A binder at this site has to satisfy two kinds of chemistry at once. Acidic and basic side chains, which are costly to bury without partners, lie beside a loop of glycines and nonpolar residues. The target is a partial protein, possibly a single domain, from the soft corals Malacalcyonacea.

Target sequence: MSKGSVIAVMHSVDVLNFTEIFLRLQGPLRSSGTGRVEVFYNGHWGTICDDSWDLNDARVACRQLGYLNAVRALQGGFVPDGSGRIWLDDVACNGNEQRLSTCLHNPWGNHDCRHSEDAGVECLGGNY

Starting nanobody: EVQLVESGGGLVQAGGSLRLSCAASGSTISEYRVGWYRQAPGKQRVVVASIYKDGYIKYSNSVKGRFTISRDNAKNTVYLQMNSLKPEDTAVYYCWLIRGYGSEYWGQGTQVTVSS

Numbering runs sequentially along each chain rather than by an antibody scheme, and CDR1 to CDR3 are the nanobody's binding loops. Every structure here, and every gain, loss or lack of change, is a computed estimate rather than a measurement. All substitutions are in the binder, and each variant is made from, and compared with, the best design so far.

## Variant 1: position 104

Problem: What happens on changing glutamate 104 to glutamine in CDR3?

Solution: The variant ranks worse and is dropped. Glu104 forms a salt bridge with the target's Arg72 and rests against its Phe78, whereas the glutamine variant cannot be placed reliably. Glutamine keeps the shape but not the charge, so the charge probably matters.

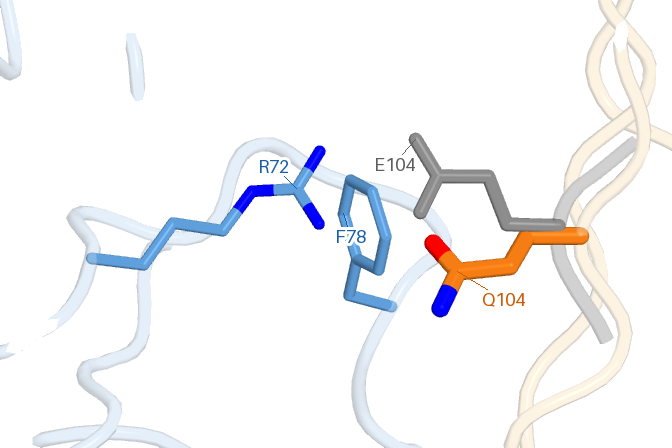
Glutamate 104 to glutamine, overlaid on the earlier pose, with the old side chain gray, the new one orange and target Arg72 and Phe78 blue. Dashes in these pictures mark polar contacts in a single prediction; the text goes by what most predictions agree on, which may be fewer bonds.

## Variant 2: positions 52 and 99

Problem: How do tyrosine 52 to phenylalanine (CDR2) and arginine 99 to leucine (CDR3) fare together?

Solution: The modelled interaction gets stronger, and both are kept. Phe52 still lies against the target's Ser116 and Glu117, but gives up tyrosine's hydrogen bond to Asp50 and contact with Gly76. Arg99 only grazes target Gly77, and Leu99 has no lasting partner. The binder settles differently, bringing its framework Gln44 and Val47 to target Leu55 and Gln75. Neither substitution can be credited alone.

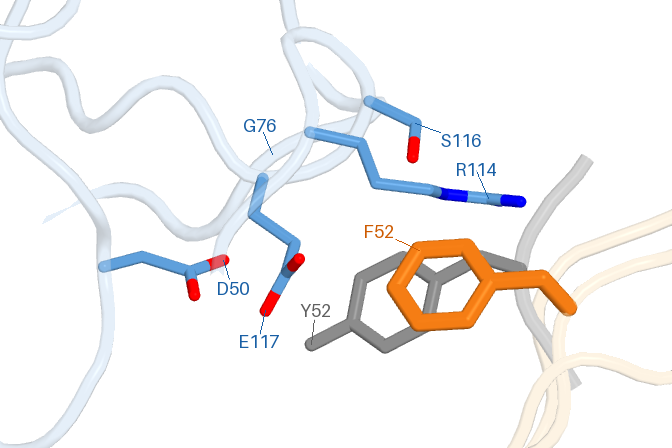
Tyrosine 52 to phenylalanine, with target Asp50, Gly76, Arg114, Ser116 and Glu117.

## Variant 3: position 98

Problem: What does isoleucine 98 to threonine do in CDR3?

Solution: It ranks far worse and is discarded. Ile98 covers target Gly77, and with threonine no dependable pose emerges. A glycine leaves the backbone open to close contact, and in this design the smaller, more polar threonine may cover it less well.

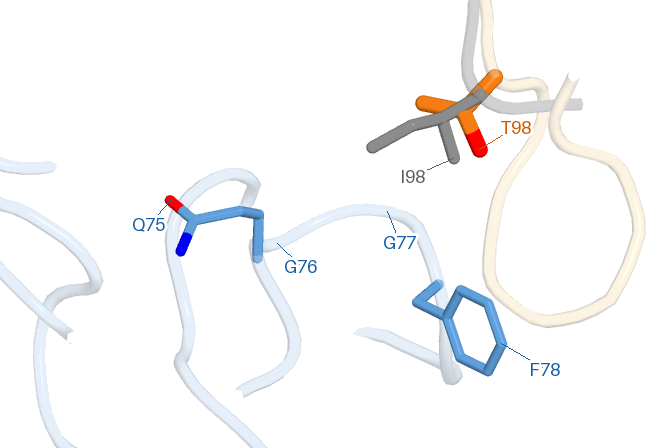
Isoleucine 98 to threonine, overlaid on the earlier pose, with target Gln75, Gly76, Gly77 and Phe78.

## Variant 4: position 102

Problem: What follows from glycine 102 to tyrosine in CDR3?

Solution: This variant ranks better and becomes the best design so far. Glycine offers only a backbone hydrogen bond to target Phe78. Tyrosine keeps that bond and spreads over the target's Pro28, Leu29, Thr34, Phe78 and Pro80. Burying this largely nonpolar patch plausibly outweighs the loss of binder Tyr101's backbone bond to Phe78.

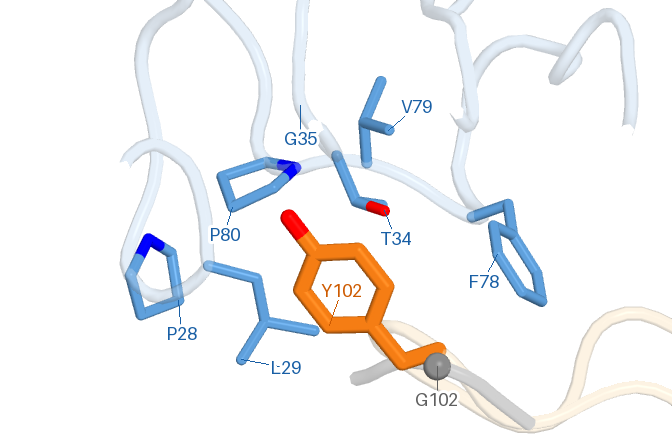
Glycine 102 to tyrosine, with target Pro28, Leu29, Thr34, Gly35, Phe78, Val79 and Pro80.

## Variant 5: positions 56, 101 and 102

Problem: What comes of combining tyrosine 56 to valine (CDR2), tyrosine 101 to arginine and tyrosine 102 to arginine (both CDR3)?

Solution: The modelled interaction gets much weaker, and none is kept. Tyr56 meets the target's Arg114 and Asp112 backbone, Tyr101 its Val79 and Pro80, and Tyr102 the nonpolar patch. The variant has no trustworthy placement. Adjacent positive charges probably suit that patch poorly, though the valine may contribute too.

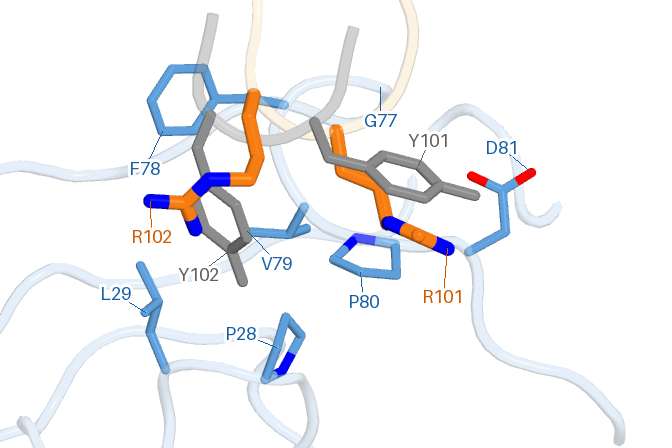
Tyrosines 101 and 102 to arginine, overlaid on the earlier pose, with target Pro28, Leu29 and Gly77 through Asp81.

## Variant 6: positions 96 and 98

Problem: What is the effect of tryptophan 96 to glutamine with isoleucine 98 to arginine, both in CDR3?

Solution: The pair ranks far worse and is set aside. Trp96 leans on target Gln75, and Ile98 on Gly77 and Phe78. With both replaced, the pose is uncertain. Losing nonpolar cover over this uncharged stretch is a likely cause, but the two effects cannot be separated.

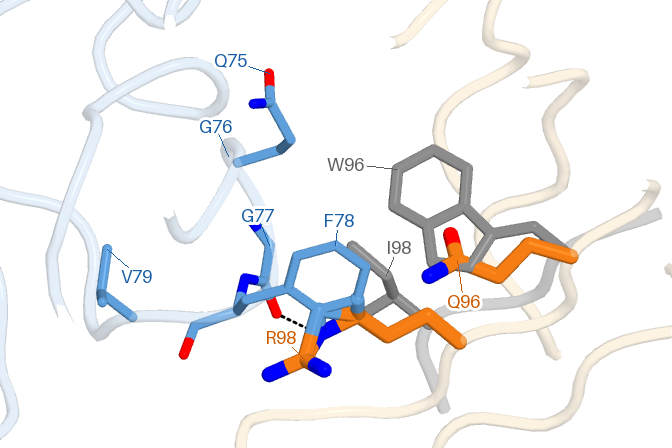
Isoleucine 98 to arginine and tryptophan 96 to glutamine, with target Gln75 through Val79.

## Variant 7: position 98

Problem: How does isoleucine 98 to threonine fare now that the binder carries Tyr102?

Solution: Again it ranks far worse and is dropped. Ile98 here touches target Gly77 and Phe78, while the threonine variant finds no reliable position. Tyr102 is evidently not enough to compensate.

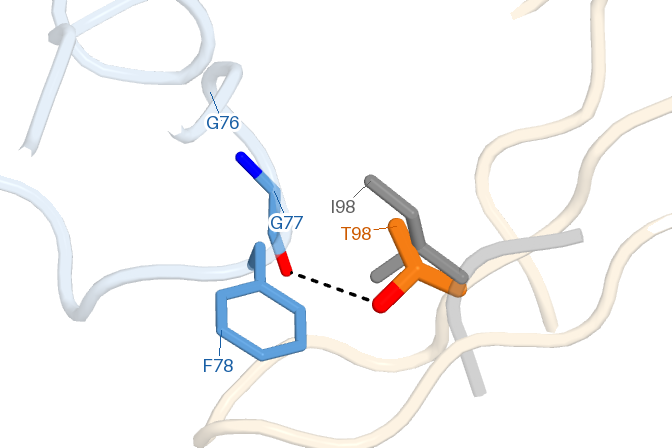
Isoleucine 98 to threonine, with target Gly76, Gly77 and Phe78.

## Variant 8: positions 52 and 104

Problem: Where do phenylalanine 52 to asparagine and glutamate 104 to isoleucine leave the design?

Solution: With a much weaker modelled interaction, so both are discarded. The variant loses the ring against target Ser116 and Glu117 as well as the charge paired with Arg72, and its placement is unresolved. Either loss could be responsible.

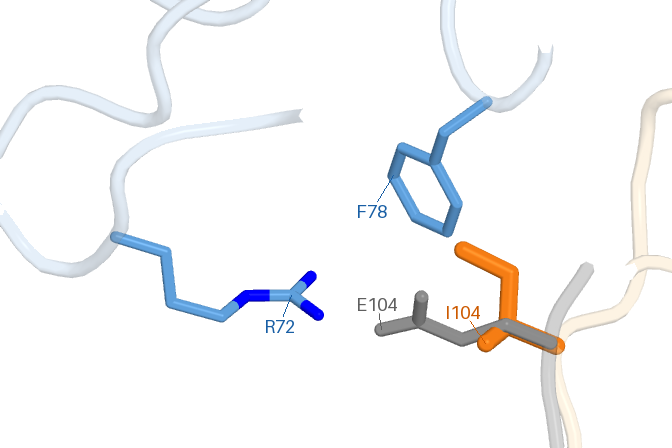
Glutamate 104 to isoleucine, overlaid on the earlier pose, with target Arg72 and Phe78.

## Variant 9: position 55

Problem: What does glycine 55 to aspartate do in CDR2?

Solution: The variant ranks better, and Asp55 is carried forward. Neither residue makes a persistent contact with the target, so the contacts do not explain the gain. An effect on loop shape or overall charge is possible.

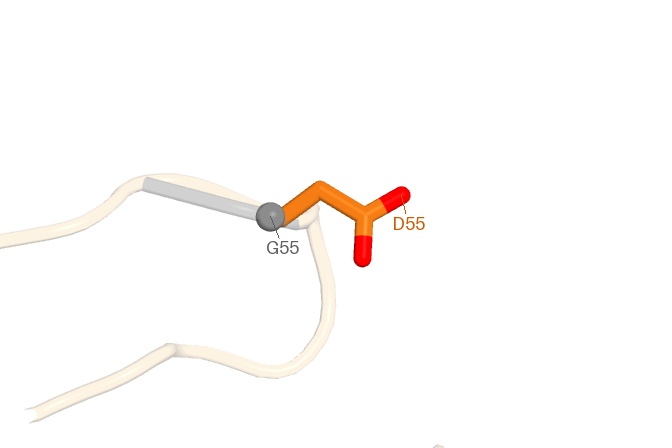
Glycine 55 to aspartate, with no target residue near enough to draw.

## Variant 10: position 103

Problem: How does the design respond to serine 103 to glycine in CDR3?

Solution: The modelled interaction gets weaker, so serine stays. Either residue only brushes target Phe78, but the neighbours rearrange. Binder Tyr102 loses the target's Pro28, Leu29 and Thr34, while Tyr101 picks up Pro28, Leu29 and a backbone bond to Phe78. A more flexible loop may hold Tyr102 less well.

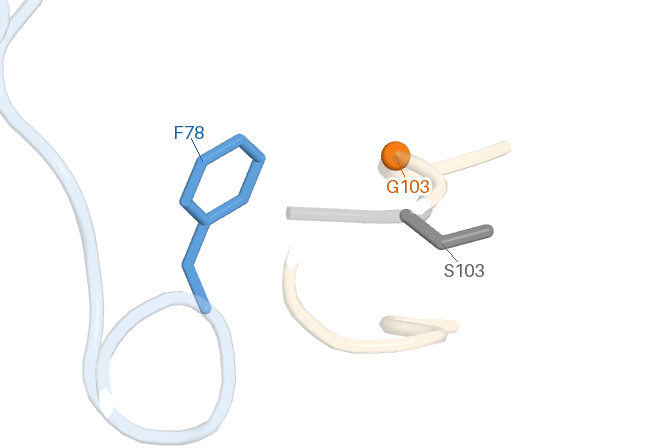
Serine 103 to glycine, with target Phe78.

## Variant 11: position 52

Problem: What happens with phenylalanine 52 to tyrosine, the starting residue?

Solution: It ranks far worse, and phenylalanine stays. Both rings contact target Ser116 and Glu117, but tyrosine does not recover its hydrogen bond to Asp50. Binder Lys53 gains a salt bridge to target Asp81, while the framework's Gln44 and Val47 lose their contacts. The hydroxyl may favor a placement that sacrifices this framework support.

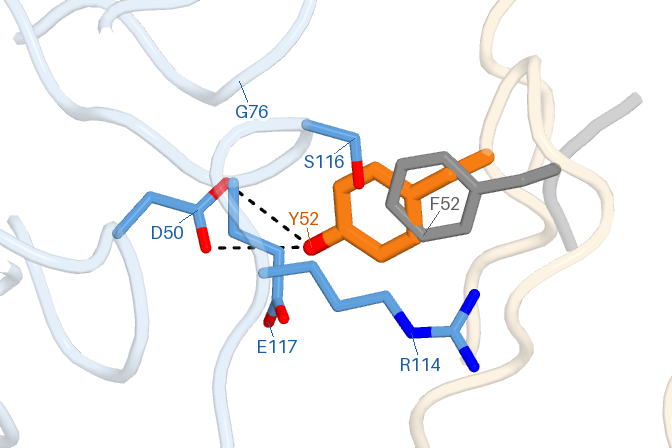
Phenylalanine 52 to tyrosine, with target Asp50, Gly76, Arg114, Ser116 and Glu117.

## Variant 12: position 102

Problem: What is the result of tyrosine 102 to leucine?

Solution: Leucine ranks worse and is not kept. It preserves the backbone bond and side-chain contact with target Phe78 but leaves Pro28, Leu29, Thr34 and Pro80, although binder Tyr101 takes up Pro28. The patch seems to need the breadth of a ring as well as nonpolar character.

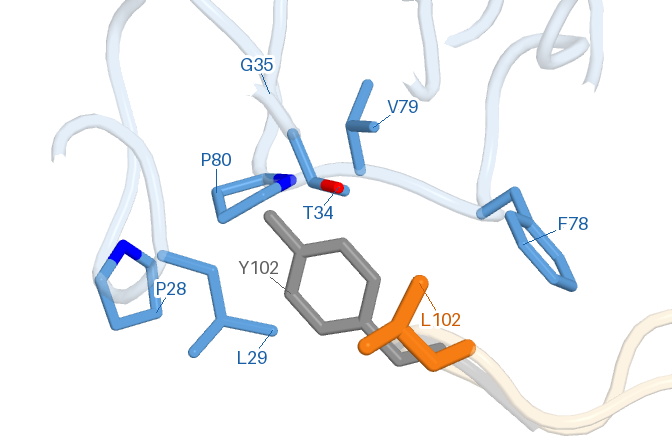
Tyrosine 102 to leucine, with target Pro28, Leu29, Thr34, Gly35, Phe78, Val79 and Pro80.

## Variant 13: positions 98 and 103

Problem: How does isoleucine 98 to threonine fare alongside serine 103 to valine?

Solution: The modelled interaction gets far weaker, and the pair is dropped. Ile98's contacts with target Gly77 and Phe78 and Ser103's light touch on Phe78 give way to an uncertain pose. Valine does not offset the threonine here.

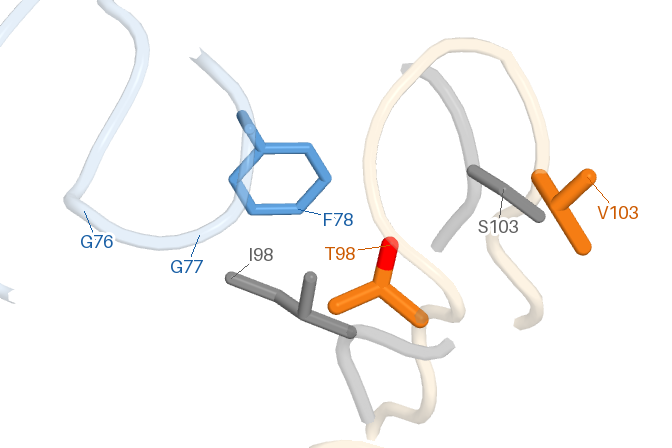
Isoleucine 98 to threonine and serine 103 to valine, with target Gly76, Gly77 and Phe78.

## Variant 14: positions 29, 98 and 103

Problem: What if isoleucine 29 to serine, in CDR1, accompanies isoleucine 98 to threonine and serine 103 to valine?

Solution: This combination ranks better, and all three are kept. Thr98 holds isoleucine's contacts with target Gly77 and Phe78, and Val103 skims Phe78. Binder Tyr32 now lies against target Gly77 and Ser116 and hydrogen-bonds to Asp81, while Tyr56 and Lys58 let go of target Asp112.

Only Ser29 distinguishes this variant from the previous one, yet neither it nor Ile29 steadily touches the target. It may let CDR1 bring Tyr32 forward to share the covering of Gly77, making threonine acceptable.

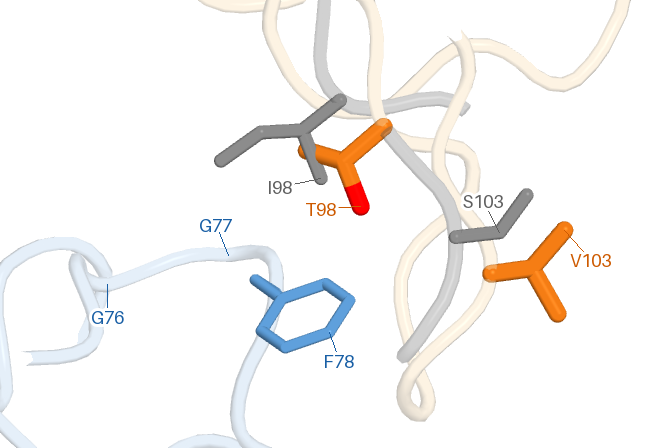
Isoleucine 98 to threonine and serine 103 to valine, with target Gly76, Gly77 and Phe78.

## Variant 15: positions 55, 101 and 102

Problem: What do aspartate 55 to glycine, tyrosine 101 to phenylalanine and tyrosine 102 to glycine do together?

Solution: They rank far worse, and none is kept. Position 55 still has no regular partner, and Phe101 matches tyrosine's contacts with target Phe78 and Pro80. Gly102 retains its backbone bond but uncovers the target's Pro28, Leu29, Phe78, Val79 and Pro80. That is the most visible loss, though removing Asp55 also undoes an earlier gain.

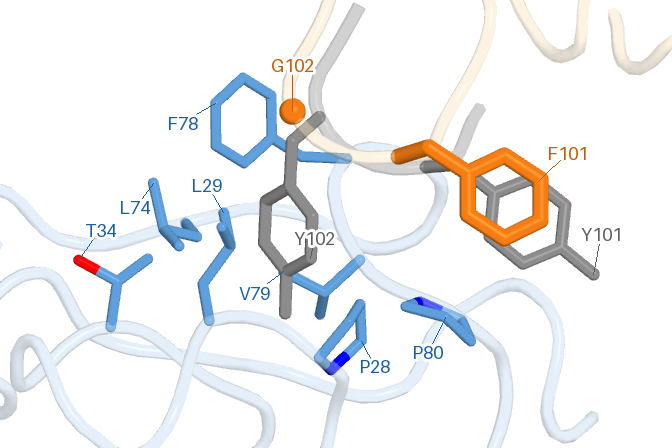
Tyrosine 102 to glycine and tyrosine 101 to phenylalanine, with target Pro28, Leu29, Thr34, Leu74, Phe78, Val79 and Pro80.

## Variant 16: position 52

Problem: What follows from phenylalanine 52 to arginine?

Solution: A much weaker modelled interaction, so phenylalanine remains. Its ring sits against target Ser116, whereas the arginine variant cannot be positioned with confidence. Despite the target's acids nearby, a flexible, charged chain appears to be a poor substitute for this ring.

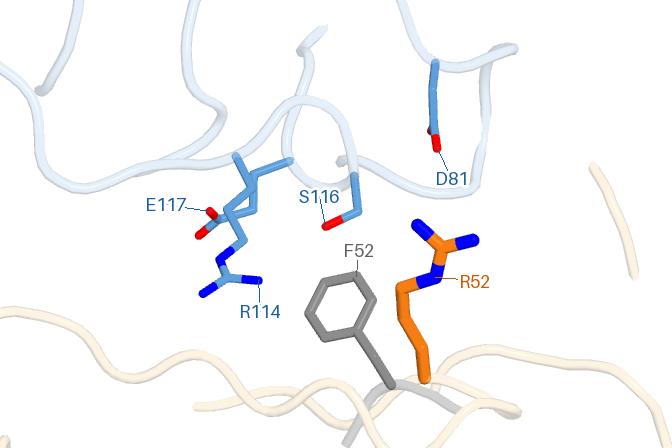
Phenylalanine 52 to arginine, with target Asp81, Arg114, Ser116 and Glu117.

## Variant 17: position 104

Problem: How does glutamate 104 to leucine fare?

Solution: The variant ranks far worse and is discarded. Leucine still meets target Phe78 but cannot pair with Arg72. Other contacts reshuffle, with binder Thr98 and Tyr101 losing their hold on Phe78. Taken with the glutamine result, this suggests that neither nonpolar contact nor similar shape replaces the negative charge.

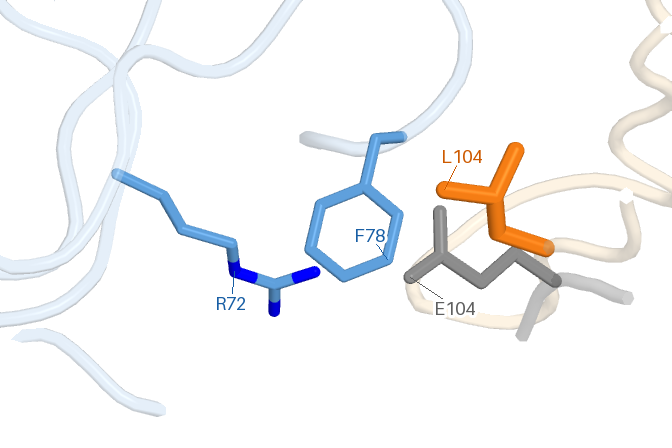
Glutamate 104 to leucine, with target Arg72 and Phe78.

## Variant 18: positions 98, 102 and 103

Problem: What comes of threonine 98 to isoleucine, tyrosine 102 to leucine and valine 103 to serine?

Solution: The modelled interaction gets weaker, and the variant is dropped. Positions 98 and 103 show no change in their contacts. Leu102 reaches target Leu29 and Phe78 but loses tyrosine's contacts with Pro28, Val79 and Pro80. This echoes leucine's earlier result, though it is not isolated here.

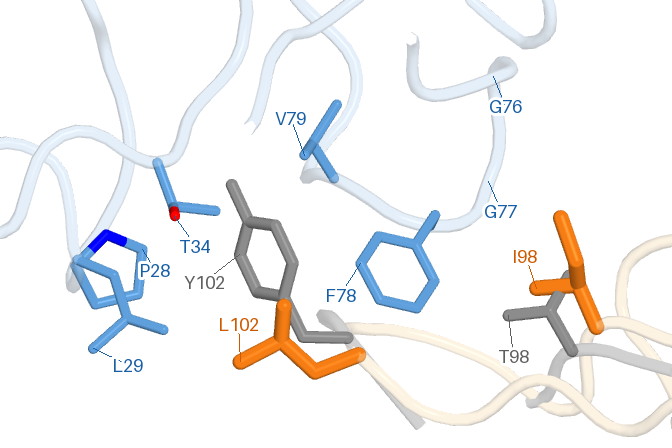
Tyrosine 102 to leucine and threonine 98 to isoleucine, with target Pro28, Leu29, Thr34 and Gly76 through Val79.

## The overall best design

Variant 14 ranks far better than the start and has a confidently predicted interface. Its new residues are Ser29, Phe52, Asp55, Thr98, Leu99, Tyr102 and Val103.

Final nanobody: EVQLVESGGGLVQAGGSLRLSCAASGSTSSEYRVGWYRQAPGKQRVVVASIFKDDYIKYSNSVKGRFTISRDNAKNTVYLQMNSLKPEDTAVYYCWLTLGYYVEYWGQGTQVTVSS

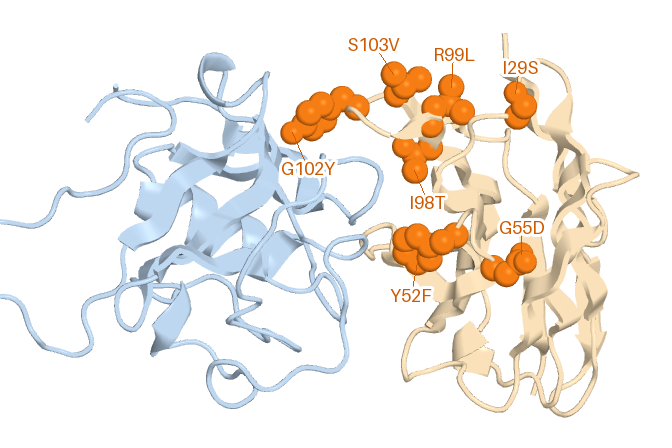
The whole final complex, with the target pale blue, the binder pale orange and side chains that differ from the start as orange spheres.

## What the target wants

The predictions favor a CDR3 built around the target's Phe78. Binder positions 101 and 102 bond to its backbone, a broad aromatic side chain at 102 covers the patch from Pro28 and Leu29 to Pro80, and glutamate at 104 pairs with target Arg72. Against target Gly77, position 98 takes isoleucine, or threonine when Ser29 and Val103 accompany it and Tyr32 joins the interface.

On the charged side, the predictions favor phenylalanine at 52 beside target Ser116. The binder's Arg33 pairs with target Asp50, its Lys58 with Asp50, Asp51 and Glu117, and its Asp54 with Arg114, although these partners are never varied. Framework Gln44 and Val47 add support, and aspartate is preferred to glycine at 55 for reasons the contacts do not show.

The predictions argue against neutralizing 104, shrinking 102, placing glycine at 103, putting tyrosine or arginine at 52, and introducing threonine at 98 on its own. Arginine along the CDR3 contact face also fares badly, though it appears only in combined substitutions.